# Redesigning a minibinder for HpaR

The target is HpaR, the bacterial regulator of the homoprotocatechuate degradation operon: MRQFDRSLPMALLKAREAVMRKFTPHLREHGLSAQQWRVLRALVESGTLDATEIAERCALLMPSLSRIVQNLEKRGLIVRVAKRADLRRSLVSLTPQGTALFEKIAPQSEERYRYITEKFGYGKLELLYELLDELVEKLEDDSTA

The starting design is a 69-residue minibinder: MKKNLTKEEIELILEKADLLMDALEAAMRDEERKYKKDGSVTKEEFERFAADMEFNGSILDFLIEELNQ

Backbone model:
Amino acid sequence: MRQFDRSLPMALLKAREAVMRKFTPHLREHGLSAQQWRVLRALVESGTLDATEIAERCALLMPSLSRIVQNLEKRGLIVRVAKRADLRRSLVSLTPQGTALFEKIAPQSEERYRYITEKFGYGKLELLYELLDELVEKLEDDSTA
Amino acid sequence: MKKNLTKEEIELILEKADLLMDALEAAMRDEERKYKKDGSVTKEEFERFAADMEFNGSILDFLIEELNQ
């Protein structure tokens, strides 16, 4: 019989919360949520994206992305390059202010990741990534083993 | 009535707001699955649910912006 603390969903929840506590405080110092940060990162990596591409890359549904785009645009961090009534067809890119904010925050995020890597262990972290990827793959595979 | 939130209390509220955004997204994905894959939720029901989640998300965006100033 499985003890309470040997629940896989609970273990994953606790691990996720611990990681997020390390990666989100510096974002909030700049008025950013984790979701908003994911959008800024996607735009830095790819330049200009349409809204559907952003949603897919950031694992966000369109209602959430619409809210985030409105927020970031109001703050001057992104711009819709070809403004359209239908957000799904709009092209989005960073403004110079958005790029500058990303460049200010990115080193802090890298330091938090380095801290976790050093504290937990590089080898254990790499194994954890592999195990998590495999777990997701196995649970999403509809074919029989 | 006067607000007497400490800096520590504000930081906790904002931490929970950020975590709640992830929970709202997860709830919306589960509802989308019910609509698209198992059919137990209609398109209209999903869109209404998603609109509620978007509104809640806007409140959380506001809290993160306002309480850090």

The site on the target is mostly helical and rich in arginine, including R16, R21, R28, R67 and R75. It also takes in two loops, G31 to S33 and A59 to L61. Binder helix 1 runs past target R28, R16 and the L61 loop, while helix 2 meets target P63, R67, R75 and the G31 loop.

Nothing here is measured in a lab: structures and outcomes alike are computer predictions. A script picks the changes, always in the binder, and each candidate is built from and compared with the best design so far, called the reference.

## E25K and M28I

E25K with M28I means a large predicted loss in complex formation. Both sit in helix 1. Binder E25 lies against target L60 and hydrogen-bonds to S64 and the L61 backbone, while binder M28 rests on target P63. Lysine cannot accept hydrogen bonds as glutamate does, a plausible cause, but the candidate has no reliable placement to inspect.

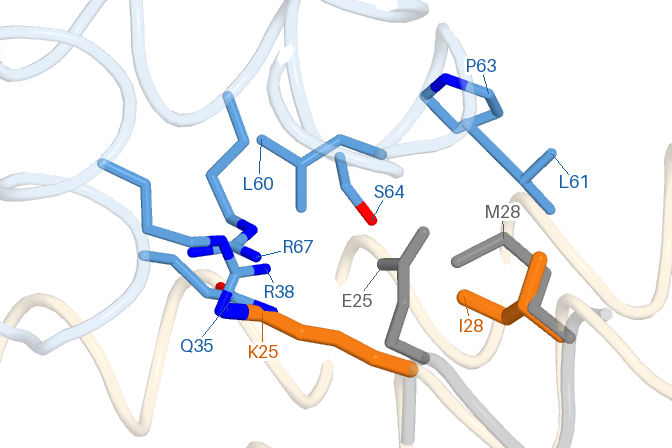
E25K and M28I on the reference pose near target L60, L61, P63 and S64, with old side chains gray, new ones orange and target residues blue. Each close-up shows one of several predicted models, with close polar atoms joined by dashes; the text follows the consensus of the predictions, so the two can differ.

## L14F and M28F

With L14F and M28F, predicted binding is far weaker than for the reference. In helix 1, L14 leans on target R28 and M28 on target P63. Rigid rings may fit poorly where these more pliable side chains sit, though no dependable complex emerges to show it.

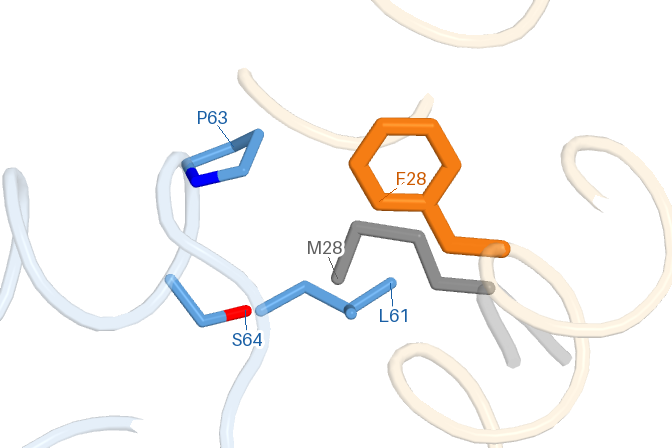
M28F beside target L61, P63 and S64.

## R29K and E32Y

Per the model, R29K with E32Y probably enhances recognition of the target. Like the arginine, binder K29 hydrogen-bonds to the target A59 backbone and touches L61. One turn along helix 1, Y32 settles against target L61, which the glutamate only grazed. Covering leucine with a ring is a likely benefit, though the changes are not separated.

Elsewhere, binder E11 gains a salt bridge to target R28, and binder D22 loses its close packing with target R16. This candidate becomes the reference.

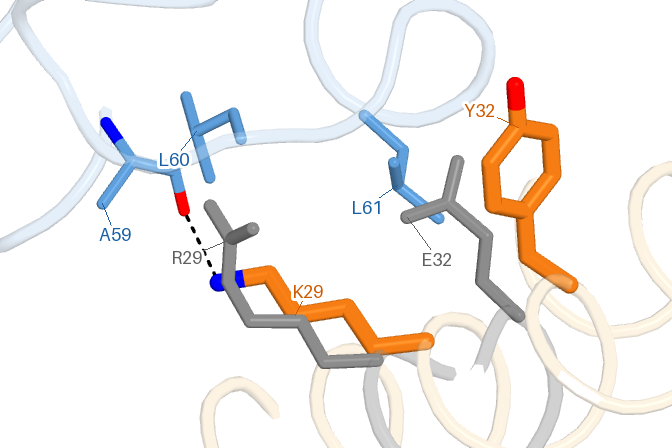
R29K and E32Y beside target A59, L60 and L61.

## I10K and N68A

For I10K with N68A, the predicted consequence is a large loss, with no trustworthy binding pose. Binder I10, in helix 1, has no lasting target contact. N68, at the end of helix 2, touches target R28 and E29 and hydrogen-bonds to the E29 backbone. Losing that bond could matter, as could a lysine unsettling the binder's own fold.

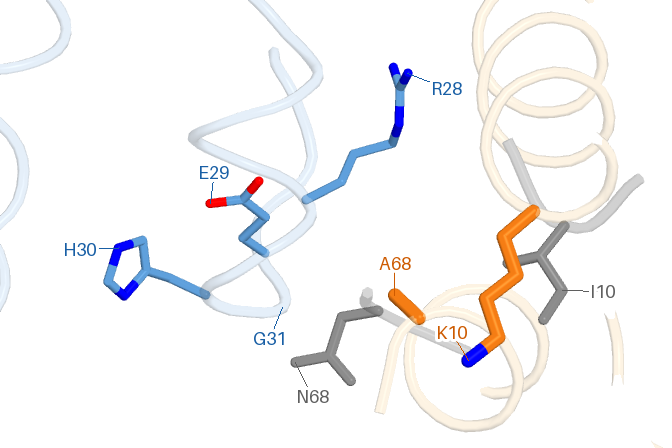
N68A and I10K on the reference pose, with target R28, E29, H30 and G31.

## M21I, F46Y, G57A and N68A

Predicted binding for the M21I, F46Y, G57A and N68A candidate is stronger than for the reference. In helix 1, I21 keeps methionine's contact with target Q35 but drops S33. In helix 2, Y46 brushes target L61 and P63, where phenylalanine had no steady contact. A57 rests on target R67, which glycine hardly reached, and alanine also favors helices. A68 gives up its hydrogen bond and only skims the target.

Binder E54 gains contacts with target P63 and S64, including a hydrogen bond to the serine. Binder E11 loses its salt bridge, and M28 loosens from target L61 and P63. No single change can take the credit, but all four carry forward. Since N68A is tolerated here, I10K looks the likelier cause of the previous loss.

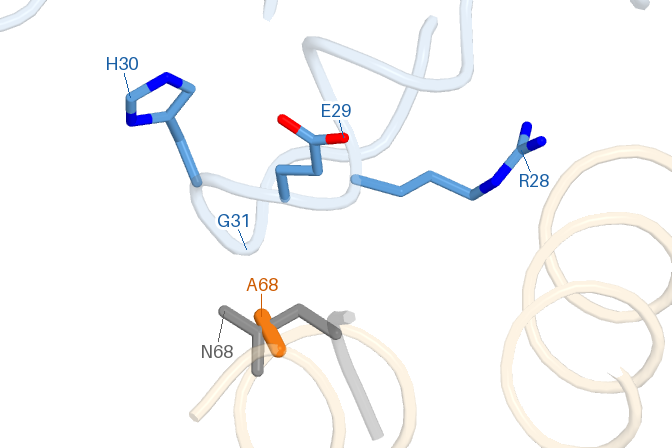
N68A beside target R28, E29, H30 and G31.

## E54N and I64Q

E54N with I64Q is predicted to impair recognition severely. In helix 2, N54 still reaches target P63 and R67, but loses glutamate's salt bridge to R67 and hydrogen bond to S64. Binder I64 nestles against target R28 and the G31 to S33 loop, whereas Q64 only grazes G31 and S33. Both the missing charge and the lost hydrophobic packing may contribute.

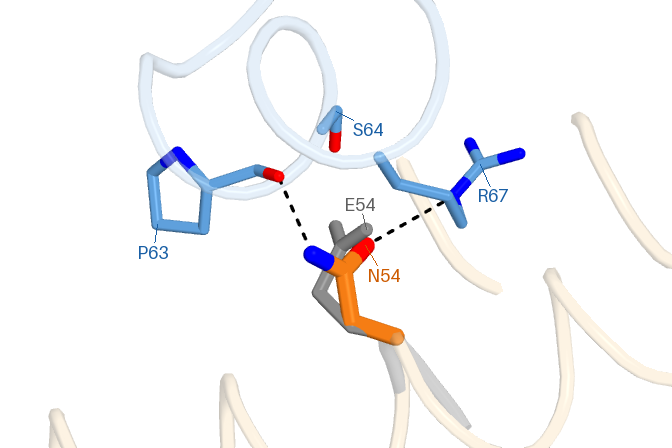
E54N beside target P63, S64 and R67.

## E25I and E65I

E25I and E65I bring a steep predicted loss in complex formation, leaving no reliable pose. Isoleucine's side chain can replace neither the hydrogen bonds from binder E25 to target L61 and S64 nor the salt bridge from E65, late in helix 2, to target R75. Either loss could be responsible.

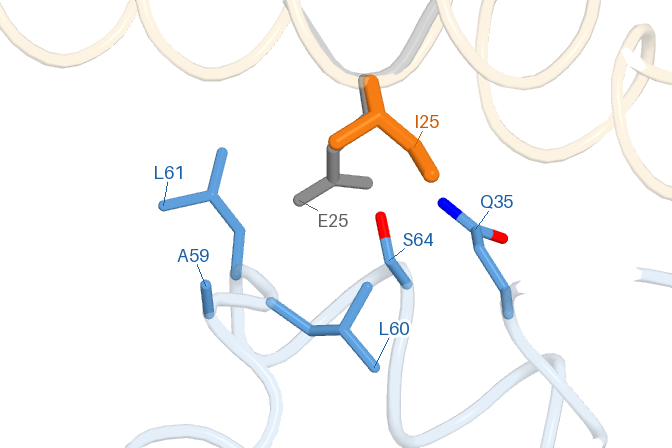
E25I on the reference pose near target L60, L61 and S64.

## E54Y and D61W

With E54Y and D61W, modelled binding falls far below the reference. These two helix 2 acids both form salt bridges with target R67. Aromatic rings can stack on arginine, but here they apparently cannot stand in for the charges, and no convincing complex forms.

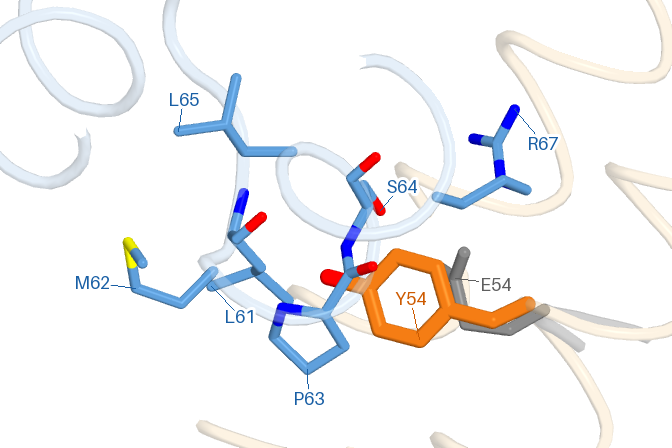
E54Y on the reference pose near target P63, S64 and R67.

## D22E, E25G, A57V and D61N

The model suggests that D22E, E25G, A57V and D61N greatly impair recognition. In helix 1, they lengthen the acid paired with target R16 and remove the side chain that bonds to target L61 and S64. In helix 2, they add bulk and remove a charge beside target R67. Without a dependable pose, the blame cannot be divided.

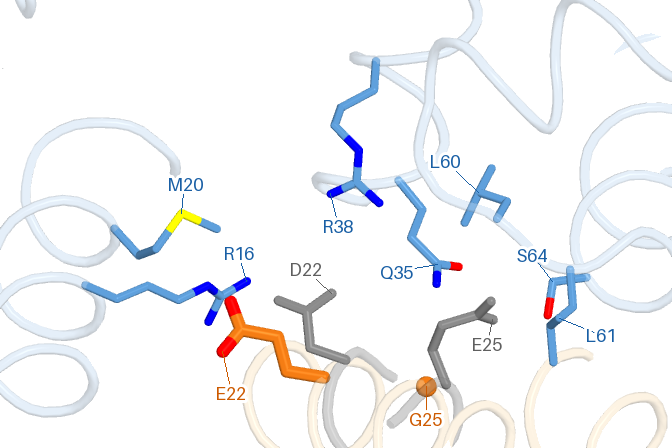
E25G and D22E on the reference pose near target R16, L60, L61 and S64.

## L14A and K37I

For L14A with K37I, the predicted consequence is a gain. Binder A14 still touches target R28, and its helix 1 neighbor E15 now does too. The smaller side chain may give the arginine room among the binder's acids. Position 37, further along the helix, has no steady target contact either way, so contacts cannot explain any part it plays. Both changes join the reference.

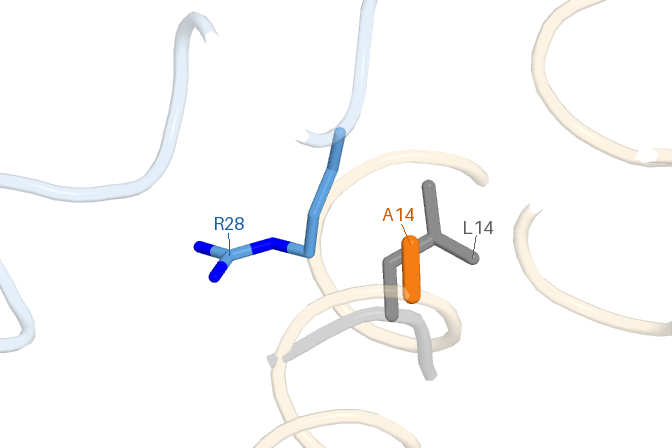
L14A beside target R28.

## D18E, R33Y, L60A and A68S

Predicted binding with D18E, R33Y, L60A and A68S is weaker than for the reference. In helix 1, E18 keeps aspartate's contact with target S33 and hydrogen bond to the A34 backbone. It picks up T24 but loses the salt bridge to R28, and binder A14 also parts from that arginine. The longer acid may have the wrong reach.

Binder S68 now rests on target E29. Binder positions 33 (helix 1) and 60 (helix 2) stay clear of the target, though they could affect the fold.

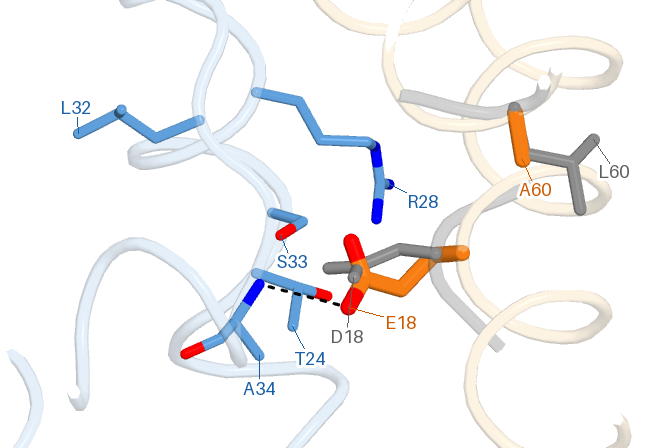
D18E and L60A, with target T24, R28, S33 and A34.

## K16M, D22G, M28A and E54F

Per the model, K16M, D22G, M28A and E54F probably impair recognition badly, and no reliable placement remains. Binder K16, in helix 1, has no steady target contact, and M28 by now only brushes the target. The likelier causes are D22G and E54F, which remove the acids paired with target R16 and R67.

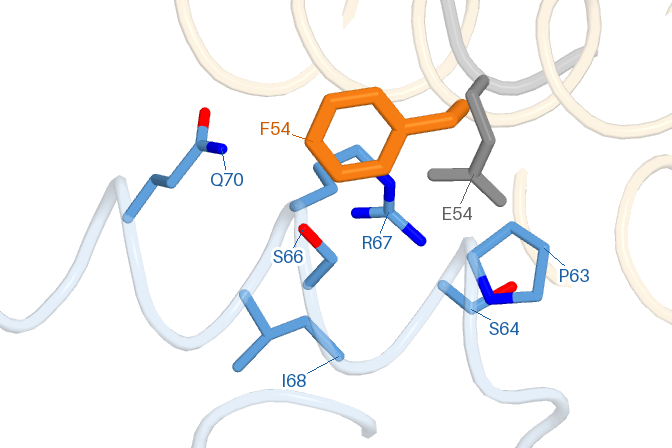
E54F on the reference pose near target P63, S64 and R67.

## E11Q, A14S, D22I and M28H

E11Q, A14S, D22I and M28H, all in helix 1, mean a large predicted loss. In the reference, binder E11 touches target P25 and again pairs with R28, A14 rests on R28, and D22 pairs with R16. Removing both acids while making positions 14 and 28 more polar leaves no credible pose, perhaps mainly through the lost charges.

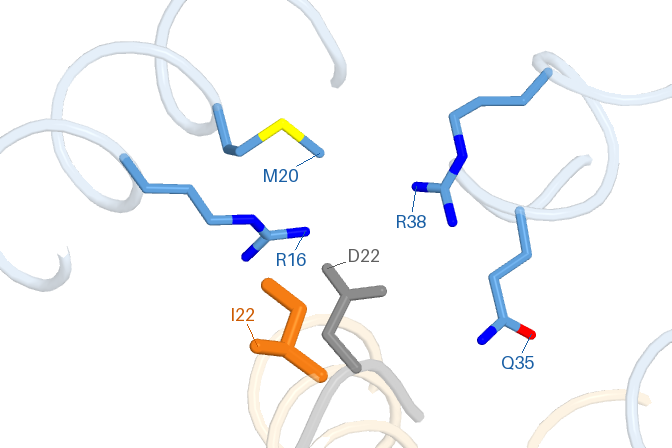
D22I on the reference pose near target R16, M20, Q35 and R38.

## E11Q and D61Q

With E11Q and D61Q, computed binding is much weaker than for the reference. Binder Q11 only grazes target R28, losing the salt bridge and the P25 contact. Q61 touches and hydrogen-bonds to target R67, but without aspartate's charge, and binder S58 slips off that arginine. Neutral amides seem poor substitutes at one or both positions.

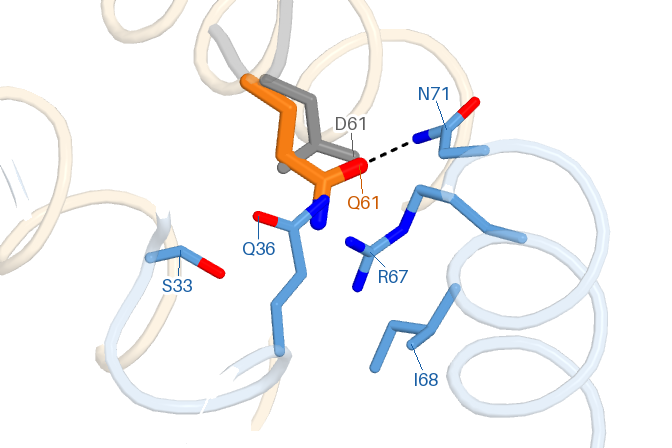
D61Q beside target Q36, R67 and N71.

## D18T, E54A, S58W and E65K

D18T, E54A, S58W and E65K are predicted to damage recognition heavily, with no trustworthy complex. They remove acids paired with target R28, R67 and R75. Tryptophan may also crowd R67, where the small helix 2 serine fits, and binder K65 would bring a like charge toward target R75.

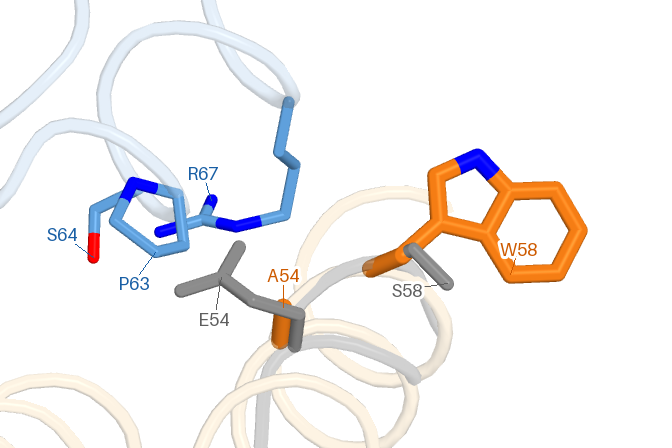
E54A and S58W on the reference pose near target P63, S64 and R67.

## E54D and D61L

For E54D with D61L, the predicted consequence is a large loss and no reliable pose. Aspartate keeps the charge at binder position 54 but may be too short to span target S64 and R67. Leucine removes the other salt bridge to R67, which could be enough by itself.

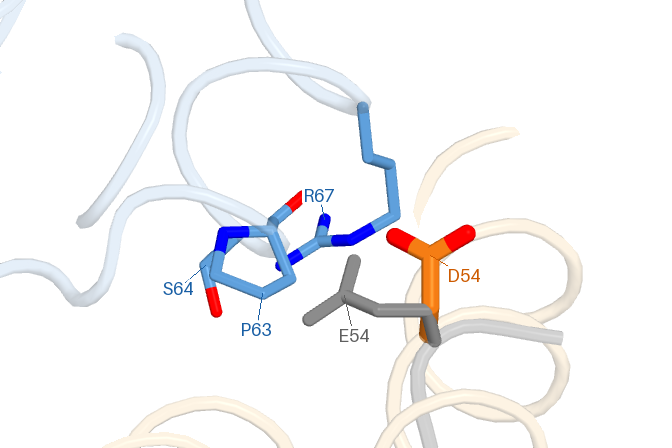
E54D on the reference pose near target P63, S64 and R67.

## E54Y and D61L

With E54Y and D61L, predicted binding is far below the reference, again without a convincing pose. Both salt bridge partners of target R67 are gone. As with tyrosine and tryptophan earlier, uncharged bulk seems unable to replace them.

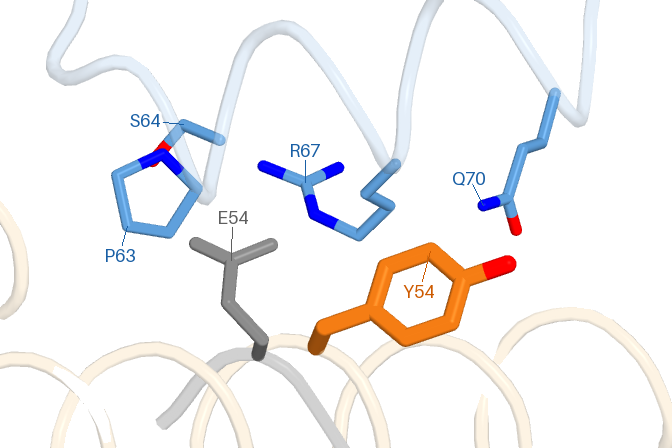
E54Y on the reference pose near target P63, S64, R67 and Q70.

## What HpaR wants from a binder

The best design carries L14A, M21I, R29K, E32Y, K37I, F46Y, G57A and N68A: MKKNLTKEEIELIAEKADLLIDALEAAMKDEYRKYKIDGSVTKEEYERFAADMEFNASILDFLIEELAQ

Its modelled interface is confident, and its predicted binding is far better than the starting design's.

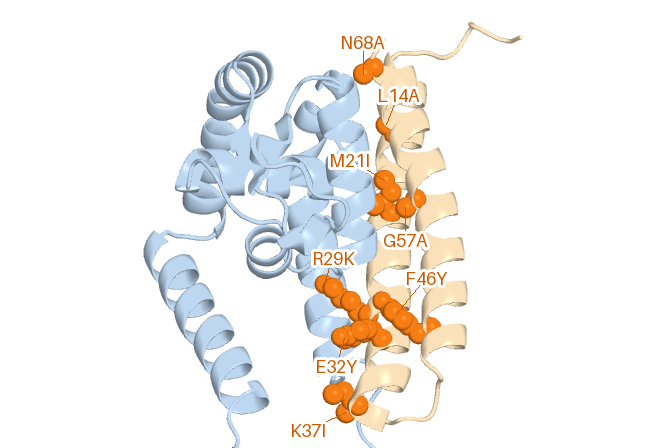
The whole final complex, with the target pale blue, the binder pale orange and side chains that differ from the start as orange spheres.

Above all, the predictions favor acids facing the target's arginines. Binder E11 and D18 pair with target R28, E15 with R21, D22 with R16, E54 and D61 with R67, and E65 with R75. Binder E25 and E54 also hydrogen-bond to target S64, and D18, E25 and K29 bond to the target's backbone.

Around these, the predictions favor small binder residues beside the arginines (A14, A57 and S58) and larger ones elsewhere: I21 on target Q35, Y32 on target L61, and I64 on the target's G31 to S33 loop.

They disfavor neutralizing or reversing the acids, and even exchanging aspartate and glutamate appears only in poorer candidates. The same holds for replacing binder I10, M28 or I64. Because every candidate combines changes, these are patterns rather than isolated effects, with the most repeated support for keeping binder D22, E25, E54 and D61.